# Side-chain swaps in a nanobody against a mycobacterial amidase

A loop phenylalanine is the most distinctive residue of this site on the amidase from Mycobacterium sp. 852002-40037_SCH5390672, where it accompanies an acidic stretch and several nonpolar side chains. The binder is a 125-residue nanobody, numbered sequentially along its chain. All structures and outcomes come from computational prediction and may not reflect real binding.

Target sequence: MLRKQPAAVLAVSVLLLAACSQSRPVATTAAPTTAMSTAPAAPVHGNQVAIDGFAFEPASVTVAAGTTVTWTNRDEEPHTVAASDGSFHSPGMGTGATFAHTFSTAGTFDYVCSIHPMMRGTVVVTG

Starting nanobody: QVQLVESGGGSVQAGGSLRLSCAASGSTSSVFVYGWFRQAPGKEREGVAALFPGWDFTNYADSVKGRFTVSLDNAKNTVYLQMNSLKPEDTALYYCAAILSPGRRIYRVSSYDYWGQGTQVTVSA

The predicted pose of the binder on its target:
């Protein structure tokens, strides 16, 4: 079985805080605008999903038919948004990348990250 | 069982270029991520670049973005780090590393299952 091999120089690196320097300027180029309305402050069902810590947040979002949902990757690792029924699939999304999909038909749409299939999410579309 | 051997290190003046090589052998088809790390004297080992072979995706630390490029030659099982516009602060021992399981942080040293012995890069002012 595959095993971690301690590299000759690994033994002394006690400070595993390397993650603190992963931030880069988020330069979102030409991403579709979220359908967030400037309308009154009625409770808004979230139509934005963050990809953070190998998870979709929120894991389940409920929207009306016709709503555009926008995913934003906040991890250093790439992710995708891939519908289990094959109806949508993002390209690889690097840090800060966005993907948007408009849900025109009521239904329940399960999806995963195709790179990390343990990452699961759901869009519930009401009609 | 992945073995990684770095080469291509050396001395160069600031503004110069070097290309590091990481020859991978063994169960290379199982590699999920190749990473490049570096450790300067008195500093923590830090992530520099990473490549996801199955998805042809790369990521770079902010300090090297735009200057360094990671790539993979599948026919040779060799990962490259092209380093351009080198600065004295790039002086370090550079390591190649591999992750064989999904879902791990690419710039965390503990994520990596296999490591090379490192190759020295020295950039003089």
């Amino acid at each position: 079985m595959l095993r971690k091999q301690p590299a000759a120089v690994l033994a002394v690196s006690v400070l595993l805080l390397a993650a603190c320097s992963q931030s880069r300027p988020v330069a979102t180029t030409a991403a579709p605008t979220t359908a967030m309305s400037t309308a009154p402050a009625a409770p808004v069902h979230g139509n934005q999903v963050a990809i953070d810590g190998f998870a979709f947040e929120p894991a389940s979002v409920t929207v009306a038919a016709g709503t555009t949902v926008t995913w934003t990757n906040r991890d250093e690792e790439p992710h995708t948004v891939a519908a289990s029924d094959g109806s949508f699939h993002s390209p690889g999304m690097g840090t800060g990348a966005t993907f948007a999909h408009t849900f025109s038909t009521a239904g329940t749409f399960d999806y995963v990250c195709s790179i990390h299939p343990m990452m699961r999410g759901t869009v519930v579309v009401t009609g | 069982q992945v073995q990684l051997v770095e080469s291509g290190g050396g001395s160069v003046q600031a503004g110069g270029s070097l290309r590091l090589s990481c020859a991978a052998s063994g169960s290379t088809s199982s590699v999920f991520v190749y990473g490049w790390f570096r450790q300067a004297p008195g500093k923590e080992r830090e992530g520099v670049a990473a490549l996801f072979p199955g998805w042809d995706f790369t990521n770079y630390a902010d300090s090297v973005k735009g200057r360094f490029t990671v790539s993979l030659d599948n026919a040779k099982n060799t990962v490259y780090l092209q380093m351009n516009s080198l600065k004295p602060e790039d002086t370090a021992l550079y390591y190649c590393a591999a992750i064989l399981s999904p879902g791990r942080r690419i710039y965390r040293v503990s994520s990596y299952d296999y490591w090379g012995q490192g190759t020295q890069v020295t950039v003089s002012a």

Each variant is compared with the parent sequence, the best design up to that point. Swapped residues always belong to the binder.

## p.Phe52Tyr

Phe52 in CDR2 rests against target Glu77 and Pro78. With tyrosine here, predicted binding is stronger, and the variant becomes the parent sequence. The pose shifts, but the ring keeps both partners. The added hydroxyl may suit this partly polar surface, although no new hydrogen bond explains the gain.

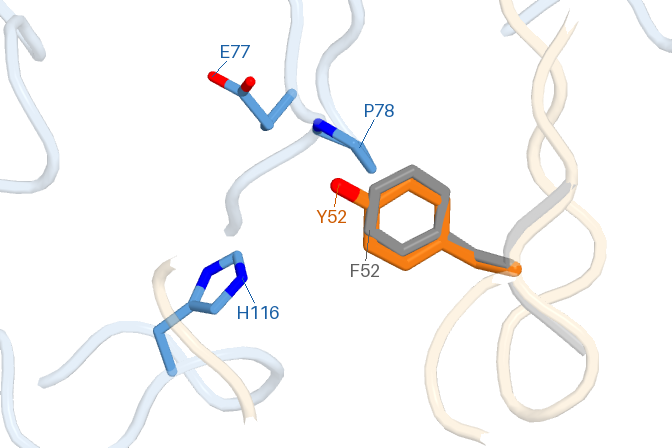
Binder swap p.Phe52Tyr near target Glu77, Pro78 and His116, with the old side chain gray, the new one orange and target residues blue. The close-ups each come from a single predicted structure, whose polar contacts are dashed; some don't hold up in repeat predictions, and the text doesn't count them.

## p.Phe32Leu/p.Arg104Lys

Phe32 in CDR1 lies against target Ile115 and His116, while Arg104 in CDR3 grazes target Phe54 and Glu77. The variant ranks lower and is dropped. In a shifted pose, Leu32 has no stable partner and Lys104 remains marginal. Either swap could be responsible.

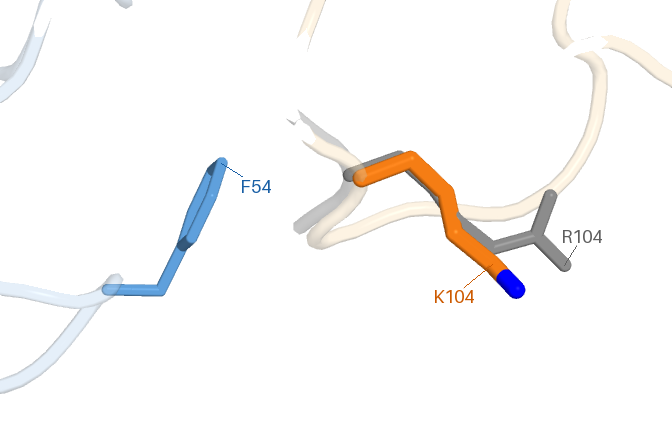
Binder swap p.Arg104Lys beside target Phe54.

## p.Phe32Pro/p.Gly54Glu/p.Thr58Ser

Phe32 meets target Ile115 and His116, whereas binder Gly54 and Thr58 in CDR2 make no lasting contact. Predicted binding is improved, and all three swaps are carried forward. The pose moves, yet none of the new residues touches the target steadily, so their contacts do not explain the result. The aromatic ring at position 32 appears dispensable in this combination.

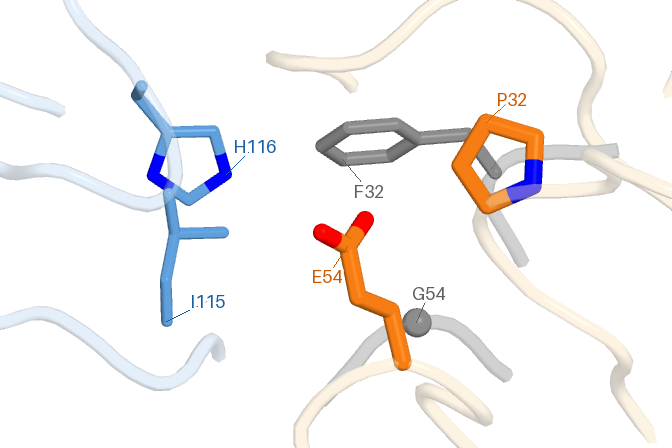
Binder swaps p.Phe32Pro and p.Gly54Glu, with target Ile115 and His116.

## p.Tyr52Phe/p.Asn59Gly/p.Gly103Ser

Tyr52 now sits against target Pro78 and Ile115, and Asn59 in CDR2 hydrogen-bonds to the backbone of target Glu76. Gly103 in CDR3 brushes target Phe54, His116 and Met118. Predicted binding is much weaker, so the parent sequence stays.

Phe52 keeps the same partners, but Gly59 loses the hydrogen bond and Ser103 only skims His116. As the pose shifts, binder Arg105 loses its salt bridge to target Asp75, and binder Ile106 leaves Glu76. A loosened hold on the acidic stretch is a plausible cause, though no single swap can be blamed.

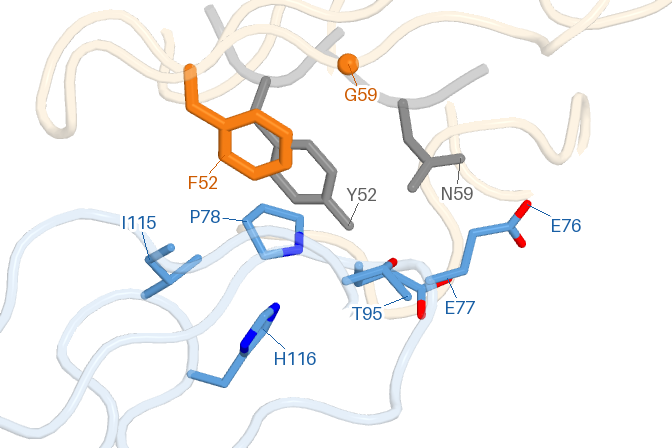
Binder swaps p.Tyr52Phe and p.Asn59Gly, with target Glu76, Glu77, Pro78, Thr95, Ile115 and His116.

## p.Phe57Ile/p.Ile106His

Phe57 in CDR2 leans on target Pro78. Ile106 in CDR3 lies along target Glu76 and Glu77, with a backbone hydrogen bond to the latter. This pair ranks lower and is not kept. Ile57 adds target Gly92 and His106 preserves the earlier interactions, so the contacts leave the decline unexplained.

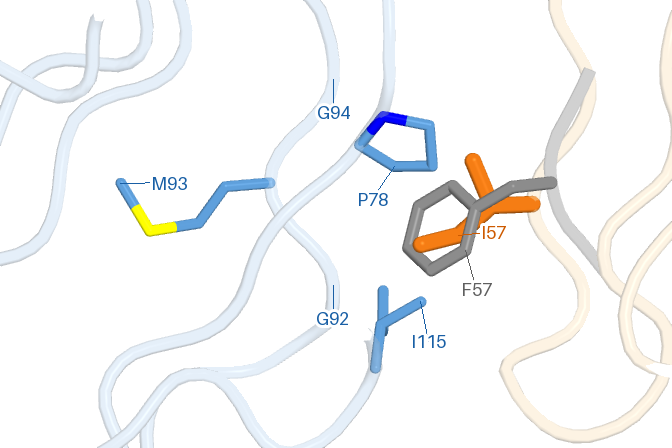
Binder swap p.Phe57Ile near target Pro78, Gly92, Met93, Gly94 and Ile115.

## p.Tyr52Ile/p.Arg105Ile

Tyr52 contacts target Pro78 and Ile115. Arg105 in CDR3 rests on target Phe54 and forms salt bridges with Asp75 and Glu77. Predicted binding is sharply reduced, and the variant is discarded.

Ile52 retains only Ile115, and Ile105 only a nonionic contact with Glu77. In the altered pose, binder Trp55 gains contacts with target Thr80 and His89 and a hydrogen bond to Ser114, while binder Asn59 and Ile106 lose interactions with the glutamates. Removing the positive charge probably contributes, but the ring at position 52 is lost too.

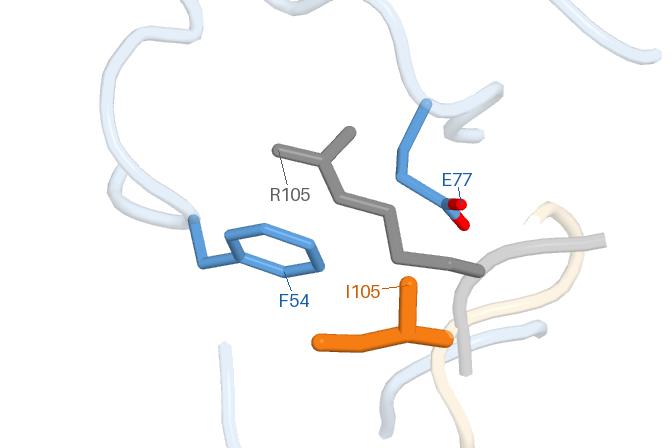
Binder swap p.Arg105Ile with target Phe54 and Glu77.

## p.Pro102Ser/p.Ile106Leu/p.Tyr107Ile

In CDR3, Pro102 lightly touches target Ile115 and His116, Ile106 lines Glu76 and Glu77, and Tyr107 lies against Glu76. The variant ranks far lower and is set aside. It cannot be placed reliably on the target, perhaps because the swaps together reshape the loop.

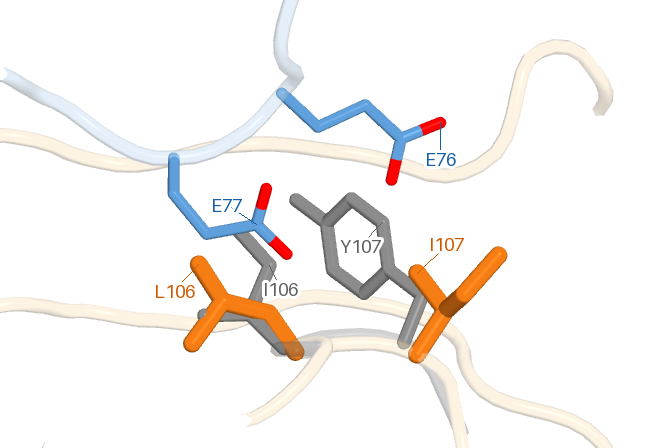
Binder swaps p.Ile106Leu and p.Tyr107Ile beside target Glu76 and Glu77.

## p.Trp55Val/p.Arg105Leu

Trp55 in CDR2 covers target Ser114 and Ile115, while Arg105 engages target Phe54, Asp75 and Glu77. Predicted binding is far weaker, and neither swap is retained. No dependable complex emerges. Valine offers less surface than tryptophan and leucine cannot form salt bridges, so both may contribute.

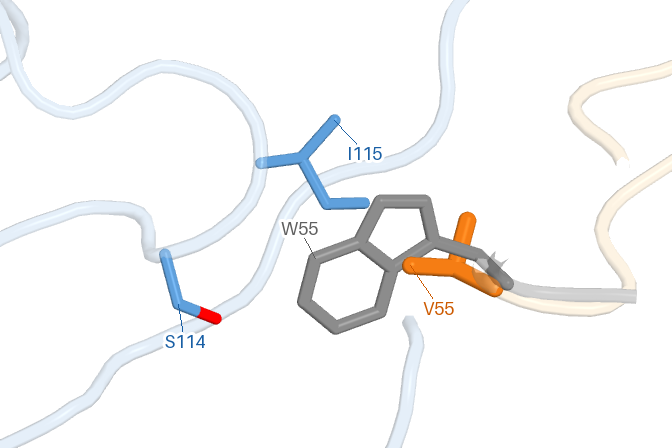
Binder swap p.Trp55Val with target Ser114 and Ile115, overlaid on the parent pose.

## p.Tyr52Phe

This swap removes only the hydroxyl from Tyr52, whose ring meets target Pro78 and Ile115. The variant ranks far below the parent sequence, which stands. Its placement is uncertain. Together with the opposite swap earlier, this suggests that the hydroxyl matters, although the contacts do not reveal why.

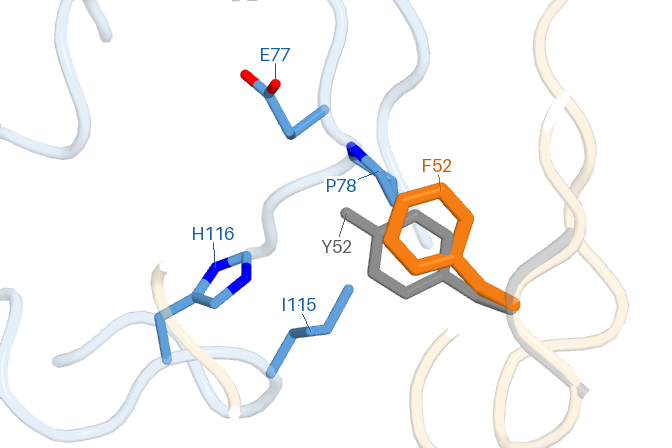
Binder swap p.Tyr52Phe near target Glu77, Pro78, Ile115 and His116, overlaid on the parent pose.

## p.Trp55Tyr/p.Ile106Arg

Trp55 rests on target Ser114 and Ile115, and Ile106 on target Glu76 and Glu77. A large reduction in predicted binding rules this pair out. The model finds no reliable arrangement. Tyrosine may cover too little surface, or arginine may fit poorly despite its complementary charge.

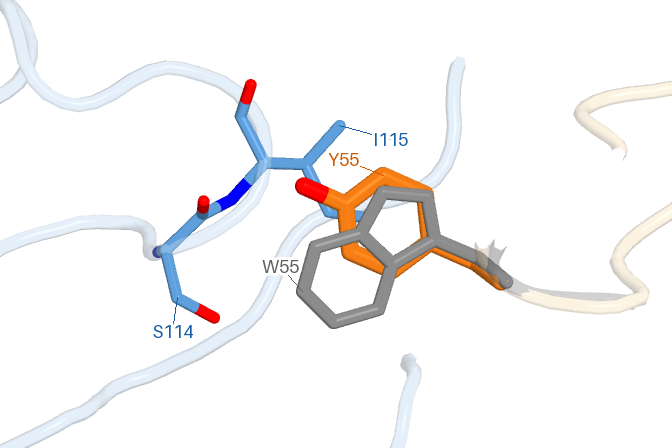
Binder swap p.Trp55Tyr with target Ser114 and Ile115, overlaid on the parent pose.

## p.Arg105Leu/p.Ile106Val

Arg105 contacts target Phe54 and pairs with Asp75 and Glu77, while Ile106 adjoins Glu76 and Glu77. Predicted binding is again much weaker, leaving the parent sequence in place. No trustworthy pose results. Valine is a modest change, so the lost charge is the likelier cause, though it is not tested alone.

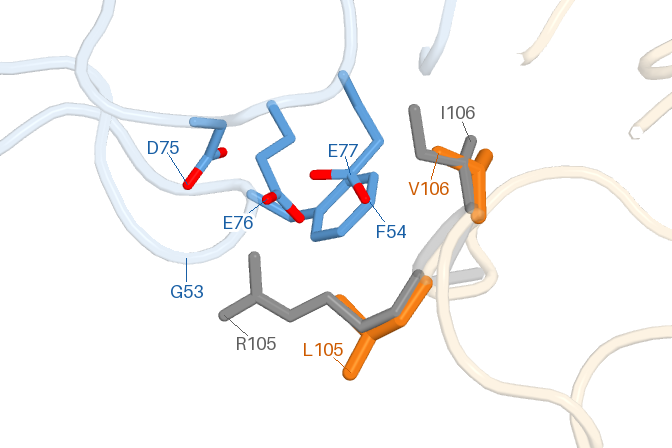
Binder swaps p.Arg105Leu and p.Ile106Val with target Gly53, Phe54, Asp75, Glu76 and Glu77, overlaid on the parent pose.

## p.Phe57Leu/p.Gly103Pro

Phe57 touches target Pro78, and Gly103 makes only glancing contact with target Phe54, His116 and Met118. The variant ranks higher and becomes the parent sequence.

Leu57 keeps Pro78 and adds target Gly92, while Pro103 settles against Phe54 and Met118. Proline may fill this nonpolar patch and stiffen CDR3. Ile57 also reaches Gly92 in a lower-ranked variant, so that contact does not guarantee a gain, and the credit here cannot be divided.

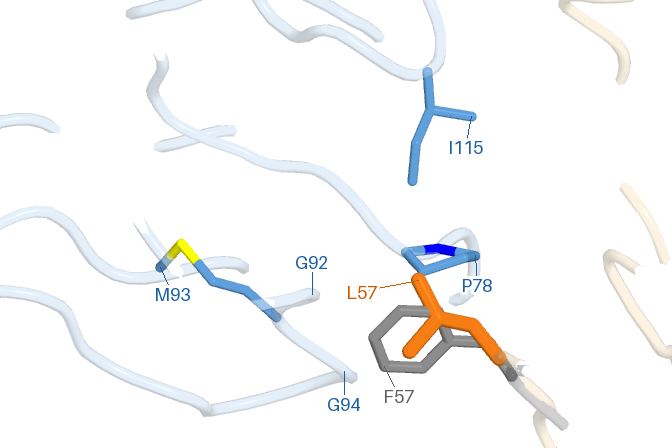
Binder swap p.Phe57Leu near target Pro78, Gly92, Met93, Gly94 and Ile115.

## p.Pro102Met/p.Tyr107Asp

Pro102 now grazes only target His116, and Tyr107 lies against target Glu76. Predicted binding is greatly reduced, and both swaps are abandoned. The binder has no well-defined position. Aspartate may be repelled by Glu76, and losing the proline may loosen the loop.

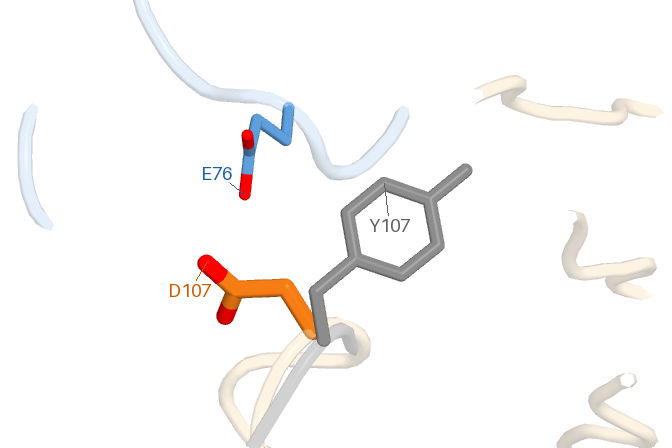
Binder swap p.Tyr107Asp beside target Glu76, overlaid on the parent pose.

## p.Pro103Phe

Pro103 nestles against target Phe54 and Met118. Phenylalanine gives weaker predicted binding, so proline stays. Phe103 keeps both partners and adds target His116, to which binder Pro102 gains a backbone hydrogen bond. These additions do not explain the decline, but proline's compact shape or rigidity may matter more than extra surface.

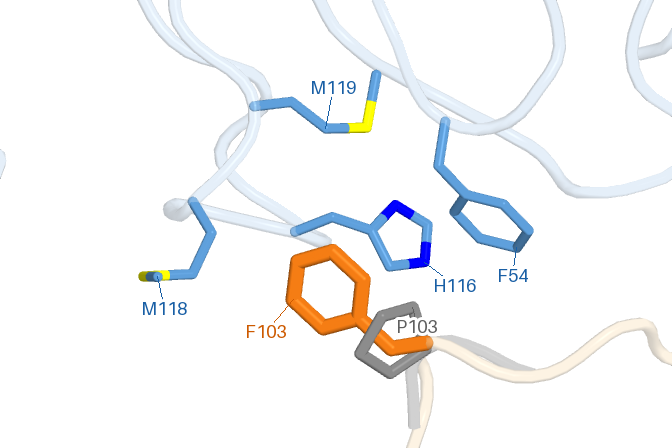
Binder swap p.Pro103Phe with target Phe54, His116, Met118 and Met119.

## p.Tyr52Asn/p.Tyr107His

Tyr52 meets target Pro78 and Ile115, and Tyr107 meets target Glu76. The variant ranks much lower and is not adopted. Its pose is unreliable. Both replacements are smaller polar side chains, which may not reproduce the broad contact of a tyrosine ring.

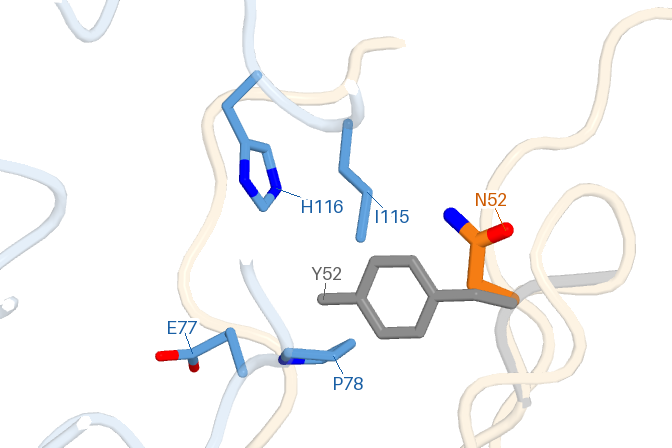
Binder swap p.Tyr52Asn near target Glu77, Pro78, Ile115 and His116, overlaid on the parent pose.

## The resulting design

The best design carries p.Phe32Pro/p.Phe52Tyr/p.Gly54Glu/p.Phe57Leu/p.Thr58Ser/p.Gly103Pro. It ranks far above the starting nanobody, and its interface is predicted with confidence.

Final nanobody: QVQLVESGGGSVQAGGSLRLSCAASGSTSSVPVYGWFRQAPGKEREGVAALYPEWDLSNYADSVKGRFTVSLDNAKNTVYLQMNSLKPEDTALYYCAAILSPPRRIYRVSSYDYWGQGTQVTVSA

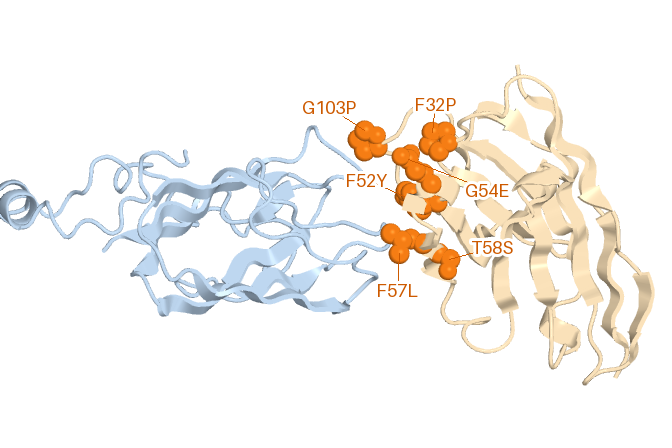
The whole final complex, with the target pale blue, the binder pale orange and side chains that differ from the start as orange spheres.

## What the predictions favor

At the target's acidic stretch, the predictions favor binder Arg105, which pairs with Asp75 and Glu77 while resting on Phe54. Binder Ile106 and Tyr107 supply aliphatic and aromatic surface along the glutamates, and the Ile106 backbone bonds to Glu77. The amide of binder Asn59 suits hydrogen bonding to the Glu76 backbone and to target Thr95.

The nonpolar patches take binder Tyr52 against Pro78 and Ile115, a large Trp55 ring on Ile115, Leu57 against Pro78 and Gly92, and a compact Pro103 against Phe54 and Met118. Only the preferences at positions 52 and 103 rest on single swaps.

The predictions argue most directly against phenylalanine at either of those positions. Combined swaps also caution against a nonpolar residue at 105, glycine at 59, an acid at 107, smaller side chains at 52 or 55, and replacing Pro102 or Ile106. Added contacts alone do not ensure stronger predicted binding.